# Redesigning an antibody Fv against ribosomal protein bL17

The target is large ribosomal subunit protein bL17 from Ureaplasma parvum serovar 3.

Target sequence: MSYINKPGKTRAWRKMVSRQQVSDVISHGSIVTTKTKAKESQRHVDHLITLAKKNTLASRRAAAAILLGTNQHSADDLLRKLFNELGPKYANRAGGYTRVIKLGNRPGDNTEEAVLQLV

Starting Fv, with the heavy chain (HC) and light chain (LC) each numbered sequentially: VH: EVQLVQSGAEVKKPGSSVKVSCKASGYTFTSYYMHWVRQAPGQGLEWIGEIEPEAGVINYNQKFKDRATLTVDKSTSTAYMELSSLRSEDTAVYYCARDTEDEDNELTMHIWGQGTLVTVSS VL: DIQMTQSPSSVSASVGDRVTITCKASQGIYILLAWYQQKPGKSPKLLIYARKNLHSGVPSRFSDSGSGTDFTLTISSLQPEDFATYFCQQALRRPSTFGGGTKVEIK

The predicted pose of the binder on its target:
């Protein structure tokens, strides 16, 4: 069911955009977006890393439901990267697997941009 | 005073390994990334990688991933860089460096060690 | 990897001259660029990062400009202690990469 938060956008559309941003971070290690979107996506990337550290059939299925393909990796490639590379990489870190780096305001509309990247 | 003090110069044969130490003082060792950078004679700077000392998270430059090993000893506030399968092209000054205090500039290096010359010759 | 192209490779100048060093990134890095000074036999010293700040103890004659891909370091009036090699560094993505350096020499 669509739920309208803003004119011209649906809940399904916002979910797809969020999934693509999160998948891009896993695939490329970082993205550039608005500070607000970076903070929102940060929770989801941290969640994906937590799933990778658990490394159960259930956690793999949950991650597979989130990940999309990127220009560099298929969704299956990203799932393998997440569980085989990133999970082990962060095994000893209790949390906070990403950071948000402030880039300042873009010209014209004063919107703050940021980098969301894996630590 | 914040300082990074590195181990002394090394002369190595091709095919061997070197382990350079970097002892930190004057700050909370586990609160900052430690970077490793090298500089061949008459050349520019090349980033080898970084280590987050608390959890041991490492990011390598892919060029060095198969030969470089970054570690820390939190109890002595010391970082280590080991480079294996040395070649003459690995002759360089190796630096450790700590990032800035500005959380928005993790890859920018404020405090540098004095450098360790590693010479690889037959 | 982001390639950093620095020019010129060397410049001969006299005390009091205005010196300009340029750095070009192979892709946009926003403002995430640092400049370092290195004197012979010494470690690099951070001068400027993220275009917004000079570190304590860096003279006001050092300034930078640019964003995106094209950046410039300017020394407005060269002093004897400024004869050194200068490097730029992109701090956006791993691996962090450096320009090839610009040696500023006495004319």
């Amino acid at each position: 069911m669509s739920y309208i938060n803003k004119p011209g956008k649906t809940r399904a559309w916002r979910k797809m955009v969020s999934r693509q941003q999160v998948s891009d971070v896993i695939s490329h290690g970082s993205i550039v977006t608005t500070k607000t979107k970076a903070k929102e996506s940060q929770r989801h990337v941290d969640h994906l890393i937590t799933l990778a550290k658990k490394n159960t059939l259930a956690s793999r299925r949950a991650a597979a439901a989130i990940l999309l393909g990127t220009n560099q990796h298929s969704a299956d490639d990203l799932l393998r990267k997440l569980f085989n590379e990133l999970g082990p990489k962060y095994a000893n870190r209790a949390g906070g697997y990403t950071r948000v780096i402030k880039l300042g305001n873009r010209p014209g509309d004063n919107t703050e941009e940021a980098v969301l990247q894996l630590v | 005073e914040v300082q990074l003090v590195q181990s002394g110069a090394e002369v190595k044969k091709p095919g061997s390994s070197v382990k350079v130490s970097c002892k930190a003082s004057g700050y909370t060792f586990t609160s900052y990334y430690m970077h490793w950078v090298r500089q061949a004679p008459g050349q520019g700077l090349e980033w080898i990688g970084e280590i987050e000392p608390e959890a041991g998270v490492i990011n390598y430059n892919q060029k060095f991933k198969d030969r470089a090993t970054l570690t820390v000893d939190k109890s002595t506030s010391t970082a280590y860089m080991e480079l294996s399968s040395l070649r003459s092209e690995d002759t360089a000054v190796y630096y450790c460096a700590r990032d800035t205090e500005d959380e928005d500039n993790e890859l920018t290096m404020h405090i540098w060690g004095q450098g360790t010359l590693v010479t690889v010759s037959s | 990897d982001i390639q950093m192209t620095q020019s010129p490779s060397s410049v001969s100048a006299s005390v009091g001259d205005r010196v300009t060093i340029t750095c070009k990134a192979s892709q946009g890095i926003y403002i995430l660029l640092a400049w370092y000074q290195q004197k012979p036999g010494k470690s690099p010293k951070l001068l400027i990062y993220a275009r917004k700040n000079l570190h304590s103890g860096v003279p006001s004659r050092f300034s930078d400009s640019g964003s995106g891909t094209d950046f410039t370091l300017t020394i407005s009036s060269l002093q004897p202690e400024d004869f050194a090699t200068y490097f730029c560094q992109q701090a956006l993505r791993r691996p962090s990469t450096f320009g090839g350096g610009t040696k500023v020499e006495i004319k």

All structures and effects on binding here are computed by a structure prediction model rather than measured.

## Trial 1

The replacements are V to Y at HC position 57 (CDR-H2) and D to Y at HC position 104 (CDR-H3). The modelled interface deteriorates sharply, so the starting design remains the parent, the best design so far. In the parent, HC V57 rests against target K89, Y90 and R93, while HC D104 hydrogen-bonds to the backbone of target K102. The variant cannot be placed reliably, and neither bulky tyrosine can be blamed alone.

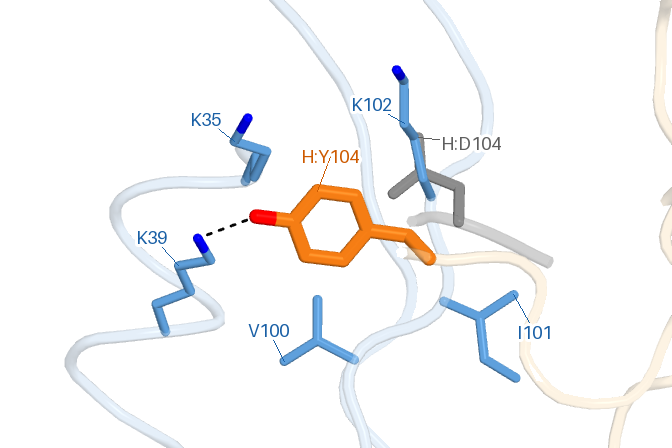
D to Y at HC position 104, with the old binder overlaid on the new pose, the old side chain gray, the new one orange, and target K35, K39, V100, I101 and K102 blue. Here and below, any dashes link polar atoms that lie close in one sampled model; only those that persist from model to model count as bonds in the text.

## Trial 2

R to F at LC position 94 (CDR-L3) gives a large predicted loss and is dropped. The arginine sits near the like charge of target R99, but it also hydrogen-bonds to the backbone of target L118. Phenylalanine removes the repulsion, yet leaves the binding pose uncertain. Its ring cannot donate a hydrogen bond, which may matter more.

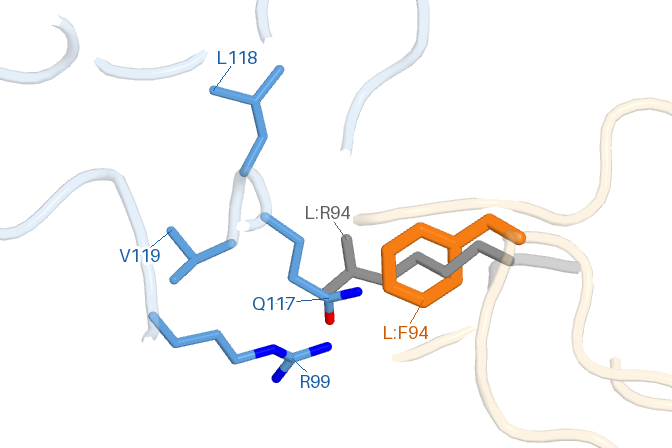
R to F at LC position 94, beside target R99, Q117, L118 and V119.

## Trial 3

A to G at HC position 55 (CDR-H2) is predicted to diminish binding greatly, and the parent stays. The alanine lies against target R93, whereas the glycine variant has no dependable pose. Losing the methyl group may both remove packing and loosen the loop.

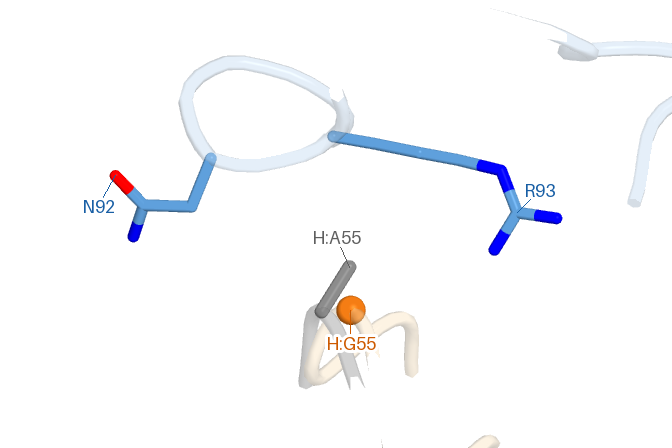
A to G at HC position 55, with target N92 and R93.

## Trial 4

With N to V at HC position 59 (CDR-H2), the modelled interface deteriorates severely, so asparagine is kept. HC N59 hydrogen-bonds to target K89. Valine is branched and has no polar group to offer the lysine, a possible reason why the Fv no longer docks convincingly.

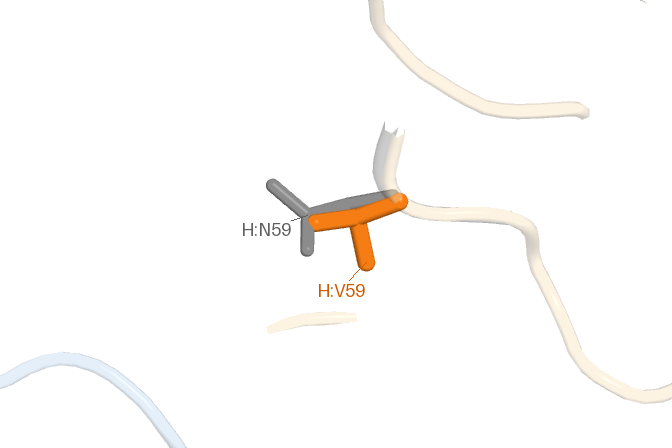
V in place of N at HC position 59, with the old binder overlaid on the new pose and no target residue near enough to draw.

## Trial 5

N to K at HC position 59 is paired with I to V at LC position 31 (CDR-L1). The result is a large predicted loss, and both are discarded. Lysine puts a positive charge where the parent hydrogen-bonds to target K89, and valine shortens a side chain that only grazes target L103. Repulsion is plausible, but the pose is unreliable and the two effects cannot be separated.

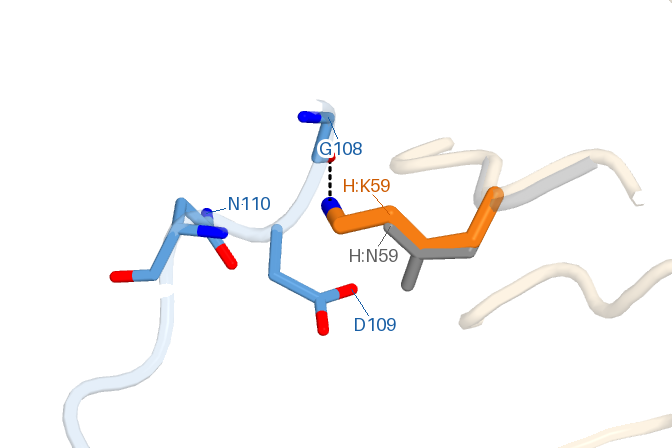
N to K at HC position 59, with the old binder overlaid on the new pose, near target G108, D109 and N110.

## Trial 6

I to M at LC position 31 leaves predicted binding about the same and is not adopted. The faint contact with target L103 fades, while LC R51 meets that leucine, LC L92 meets target V115, and HC N59 bonds to the backbone of target V119. These additions may be offset as HC E106 loses its packing against target R99 and LC R93 its hydrogen bond to target S30.

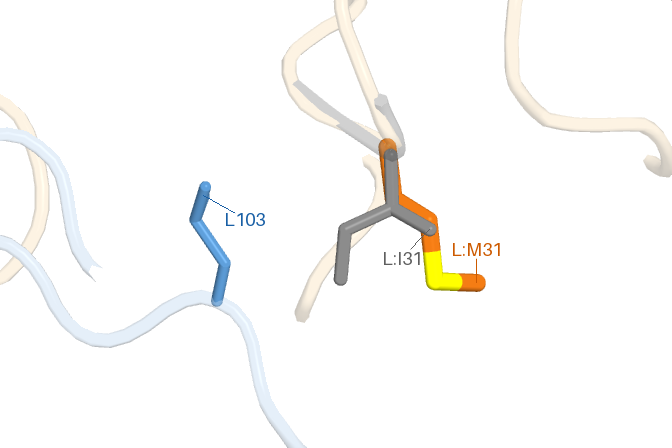
I to M at LC position 31, with target L103.

## Trial 7

A to N at HC position 55 brings a large predicted loss, so alanine stays. Its close fit against target R93 gives way to an uncertain pose. Since glycine also fares badly, the site seems to prefer a small nonpolar side chain to either a larger polar one or none.

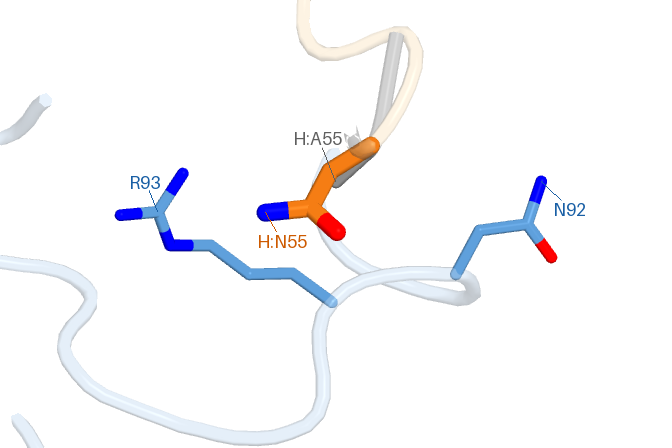
A to N at HC position 55, next to target N92 and R93.

## Trial 8

After T to L at HC position 100 (CDR-H3), the modelled interface is essentially unchanged, and the parent is retained. Neither residue keeps a steady contact with the target, so the added hydrophobic surface apparently has nothing to engage.

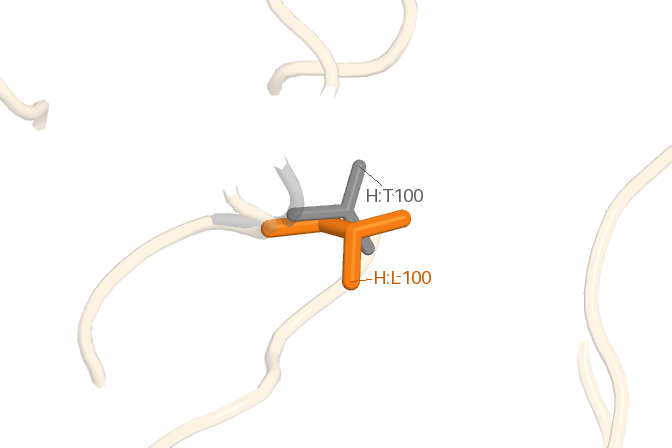
T to L at HC position 100, with no target residue within drawing range.

## Trial 9

Y to W at HC position 33 (CDR-H1) is predicted to boost binding, and this variant becomes the parent. Tyrosine hydrogen-bonds to target R99, whereas tryptophan leans on target V119. The bond from LC R93 to target S30 also disappears. Covering the nonpolar valine with a broad indole ring seems to be worth more than these polar contacts.

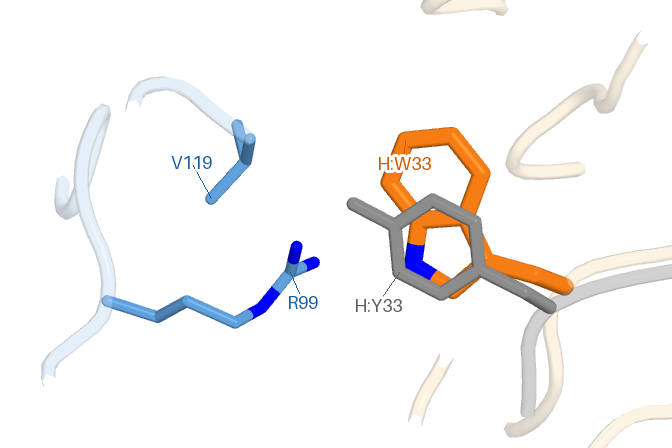
Y to W at HC position 33, with target R99 and V119.

## Trial 10

A to G at HC position 55, now alongside HC W33, produces a predicted loss and is set aside. Glycine only brushes target N92 and R93, where alanine sits firmly against the arginine. LC R93 regains target S30, but HC E106 loses its salt bridge to target R99 and LC L32 its packing with target I101. The methyl group again appears useful.

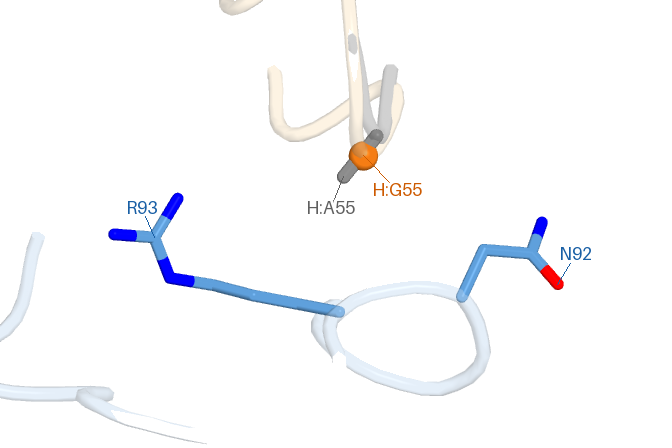
A to G at HC position 55, shown with target N92 and R93.

## Trial 11

This trial combines I to Y at HC position 58 (CDR-H2), I to V at LC position 31 and L to T at LC position 92 (CDR-L3). The modelled interface deteriorates markedly, and none is kept.

All three sites touch the target only lightly. HC 58 stays near target K89, LC 31 slips off target L103, and LC 92 trades target V115 for S30 while staying near Q117. HC L107 gains packing and HC D104 a salt bridge to target K102, but packing is lost between LC L32 and target L103 and between HC E106 and target R99. Thinner hydrophobic cover from the LC may contribute, though no replacement is isolated.

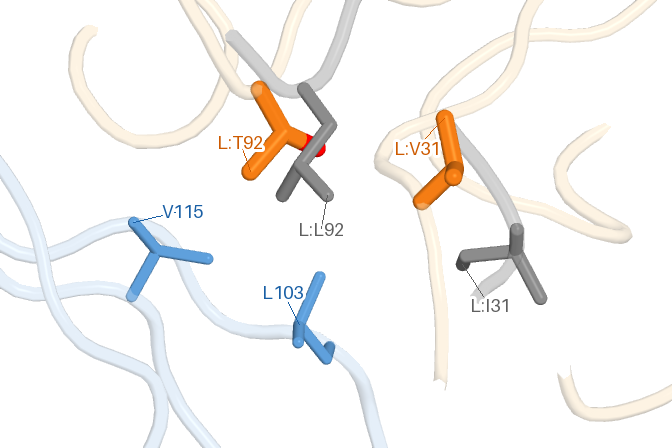
L to T at LC position 92 and I to V at LC position 31, with target L103 and V115.

## Trial 12

Y to W at LC position 30 (CDR-L1) and L to W at LC position 92 are together predicted to diminish binding greatly. The parent stands. Its LC Y30 lies across target V32 and L103, and its LC L92 skims target V115 and Q117. Two indoles may overcrowd this patch, but there is no trustworthy pose to confirm it.

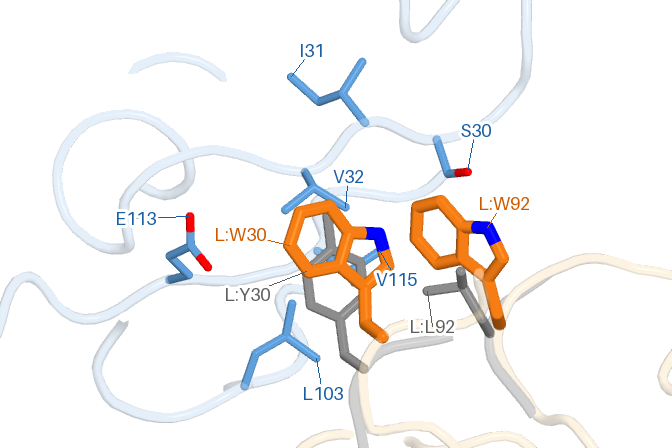
Y to W at LC position 30 and L to W at LC position 92, among target S30, V32, L103, E113 and V115.

## Trial 13

N to W at HC position 59 makes little predicted difference and is not carried forward. Tryptophan exchanges the hydrogen bond to target K89 for packing against K89, L118 and V119, plus a bond to the V119 backbone. HC I58 and N105 add contacts too, but HC E106 lets go of target R99 and LC L32 of target I101. Unlike valine, tryptophan seems able to repay what it disrupts.

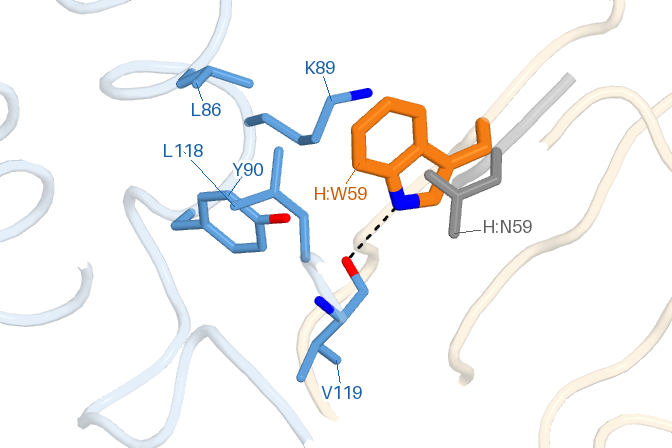
N to W at HC position 59, with target K89, Y90, L118 and V119.

## Trial 14

CDR-H3 receives D to Y at HC position 104 and E to Y at HC position 106. The modelled interface improves, and both pass into the new parent. HC Y106 gives up the salt bridge to target R99 but spreads over R99, I101 and Q117. HC Y104 settles against target K102, which the aspartate only grazes in the previous parent. HC E103 also forms a salt bridge with K102, and LC I31 closes on target L103. Broader packing probably helps, though this trial cannot divide the credit.

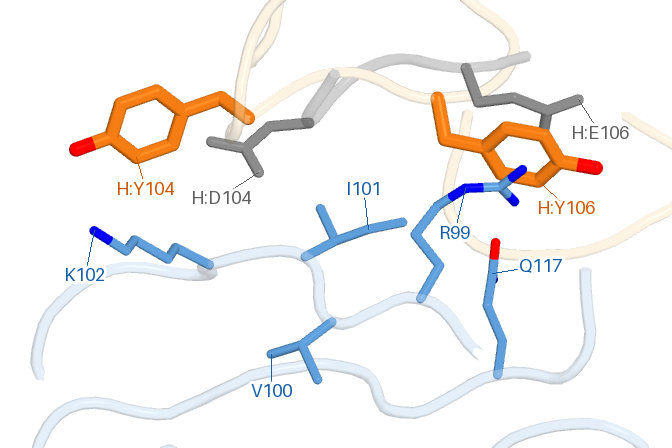
E to Y at HC position 106 and D to Y at HC position 104, with target R99, I101, K102 and Q117.

## Trial 15

Y to E at HC position 106 causes a large predicted loss, so tyrosine stays. Glutamate restores the salt bridge to target R99 and still reaches I101, but not Q117. Packing also lapses between HC Y104 and target K102 and between LC I31 and target L103. This reversal isolates position 106 and suggests that a ring serves it better than a complementary charge.

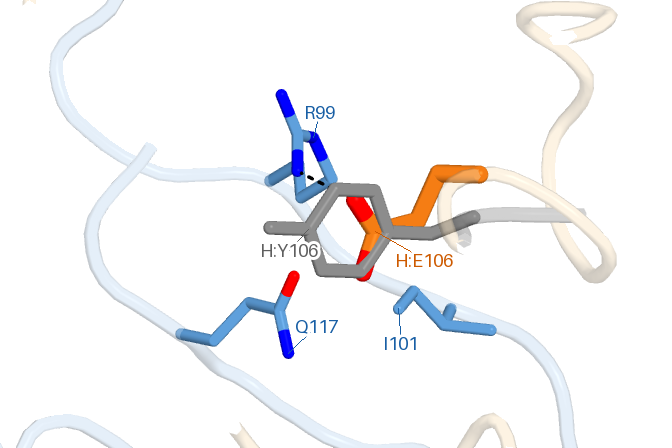
Y to E at HC position 106, beside target R99, I101 and Q117.

## Trial 16

With Y to E at HC position 104, predicted binding holds roughly level, and the parent is unchanged. Glutamate keeps the packing against target K102 and adds a salt bridge, while HC E103 loses both interactions with that lysine. One acid apparently just takes over from the other.

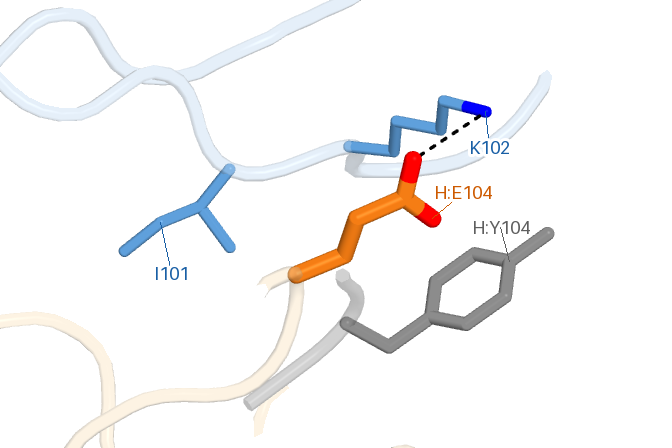
Y to E at HC position 104, with target I101 and K102.

## Trial 17

The replacements are G to D at HC position 56 (CDR-H2), Y to M at HC position 106 and R to Y at LC position 94. They give a large predicted loss and are all dropped. HC G56 has no steady target contact, but the other changes remove the ring over target R99, I101 and Q117 and the arginine bonded to the target L118 backbone. With the pose unresolved, the cause remains open.

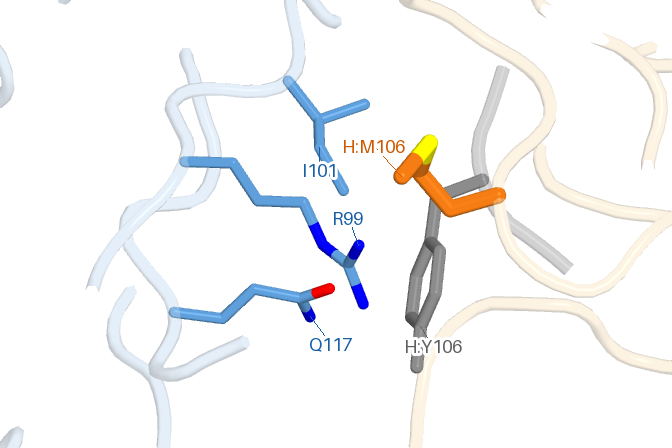
Y to M at HC position 106, near target R99, I101 and Q117.

## Trial 18

Y to H at HC position 106 is predicted to be about neutral, and the parent keeps tyrosine. Histidine lies against target R99 and hydrogen-bonds to it, without tyrosine's packing on I101 and Q117. Since histidine is tolerated and glutamate is not, a flat ring against the arginine may be the key feature.

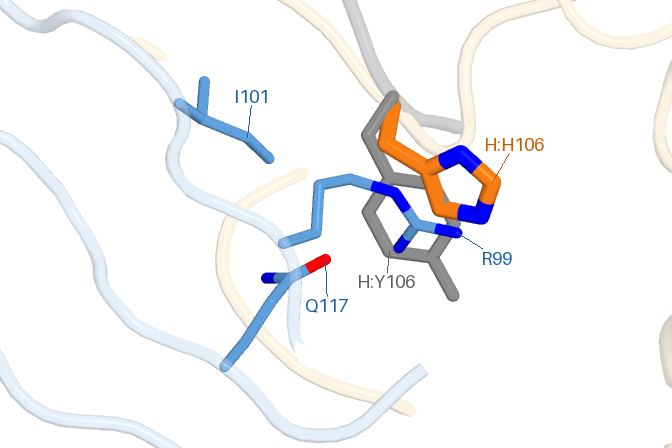
Y to H at HC position 106, with target R99, I101 and Q117.

## Trial 19

Y to D at HC position 104 comes with N to K at LC position 53 (CDR-L2) and A to L at LC position 91 (CDR-L3). The set yields a predicted gain, and all three are kept. Aspartate retains the packing against target K102 and adds a hydrogen bond to its backbone, while HC E103 moves from target K102 to R99. Neither LC position contacts the target steadily before or after, so contacts do not explain any part they play, and no replacement earns the credit alone.

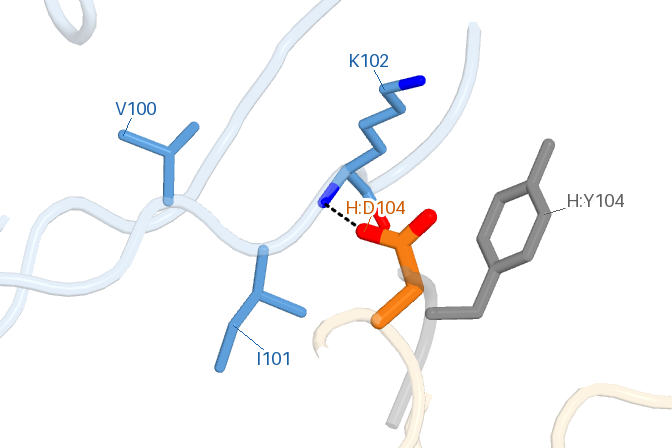
Y to D at HC position 104, beside target V100, I101 and K102.

## The final design

The trial 19 design is the best overall, with a confidently modelled interface and a large predicted gain over the start. It carries HC W33, HC Y106, LC K53 and LC L91, with HC position 104 back at aspartate.

Final sequence: VH: EVQLVQSGAEVKKPGSSVKVSCKASGYTFTSYWMHWVRQAPGQGLEWIGEIEPEAGVINYNQKFKDRATLTVDKSTSTAYMELSSLRSEDTAVYYCARDTEDEDNYLTMHIWGQGTLVTVSS VL: DIQMTQSPSSVSASVGDRVTITCKASQGIYILLAWYQQKPGKSPKLLIYARKKLHSGVPSRFSDSGSGTDFTLTISSLQPEDFATYFCQQLLRRPSTFGGGTKVEIK

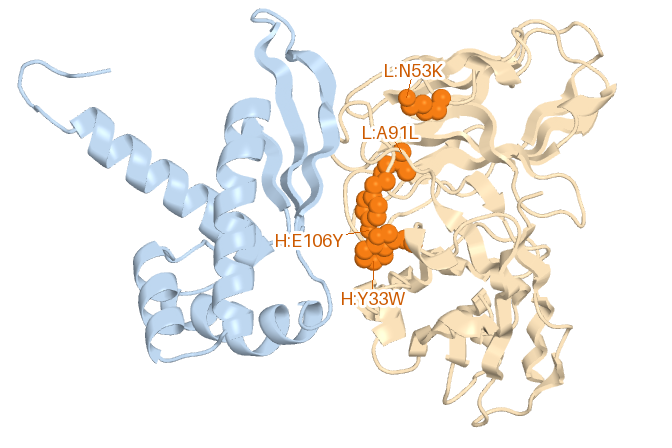
The whole final complex, with the target pale blue, the binder pale orange and side chains that differ from the start as orange spheres.

## What this target wants from a binder

The predictions favor aromatic packing on and beside the target's strands: tryptophan at HC 33 against target V119, and a ring at HC 106 against target R99, with tyrosine also covering I101 and Q117. HC 104, facing target K102, is more permissive, accepting aspartate, glutamate or tyrosine when HC Y106 is present.

Along target K89 to R93, they favor keeping the small, nonpolar HC A55 and V57, with asparagine or tryptophan at HC 59. The favored design also keeps LC Y30 and L32 over hydrophobic target V32, I101 and L103, and LC R94 bonded to the target L118 backbone despite the nearby positive charge.

The predictions disfavor glycine or asparagine at HC 55, valine at HC 59, glutamate at HC 106 and phenylalanine at LC 94. Tyrosine at HC 57, lysine at HC 59 and tryptophans at LC 30 and 92 are suspect, though tested only in combinations. An added salt bridge or extra packing does not guarantee a predicted gain, because contacts elsewhere often give way.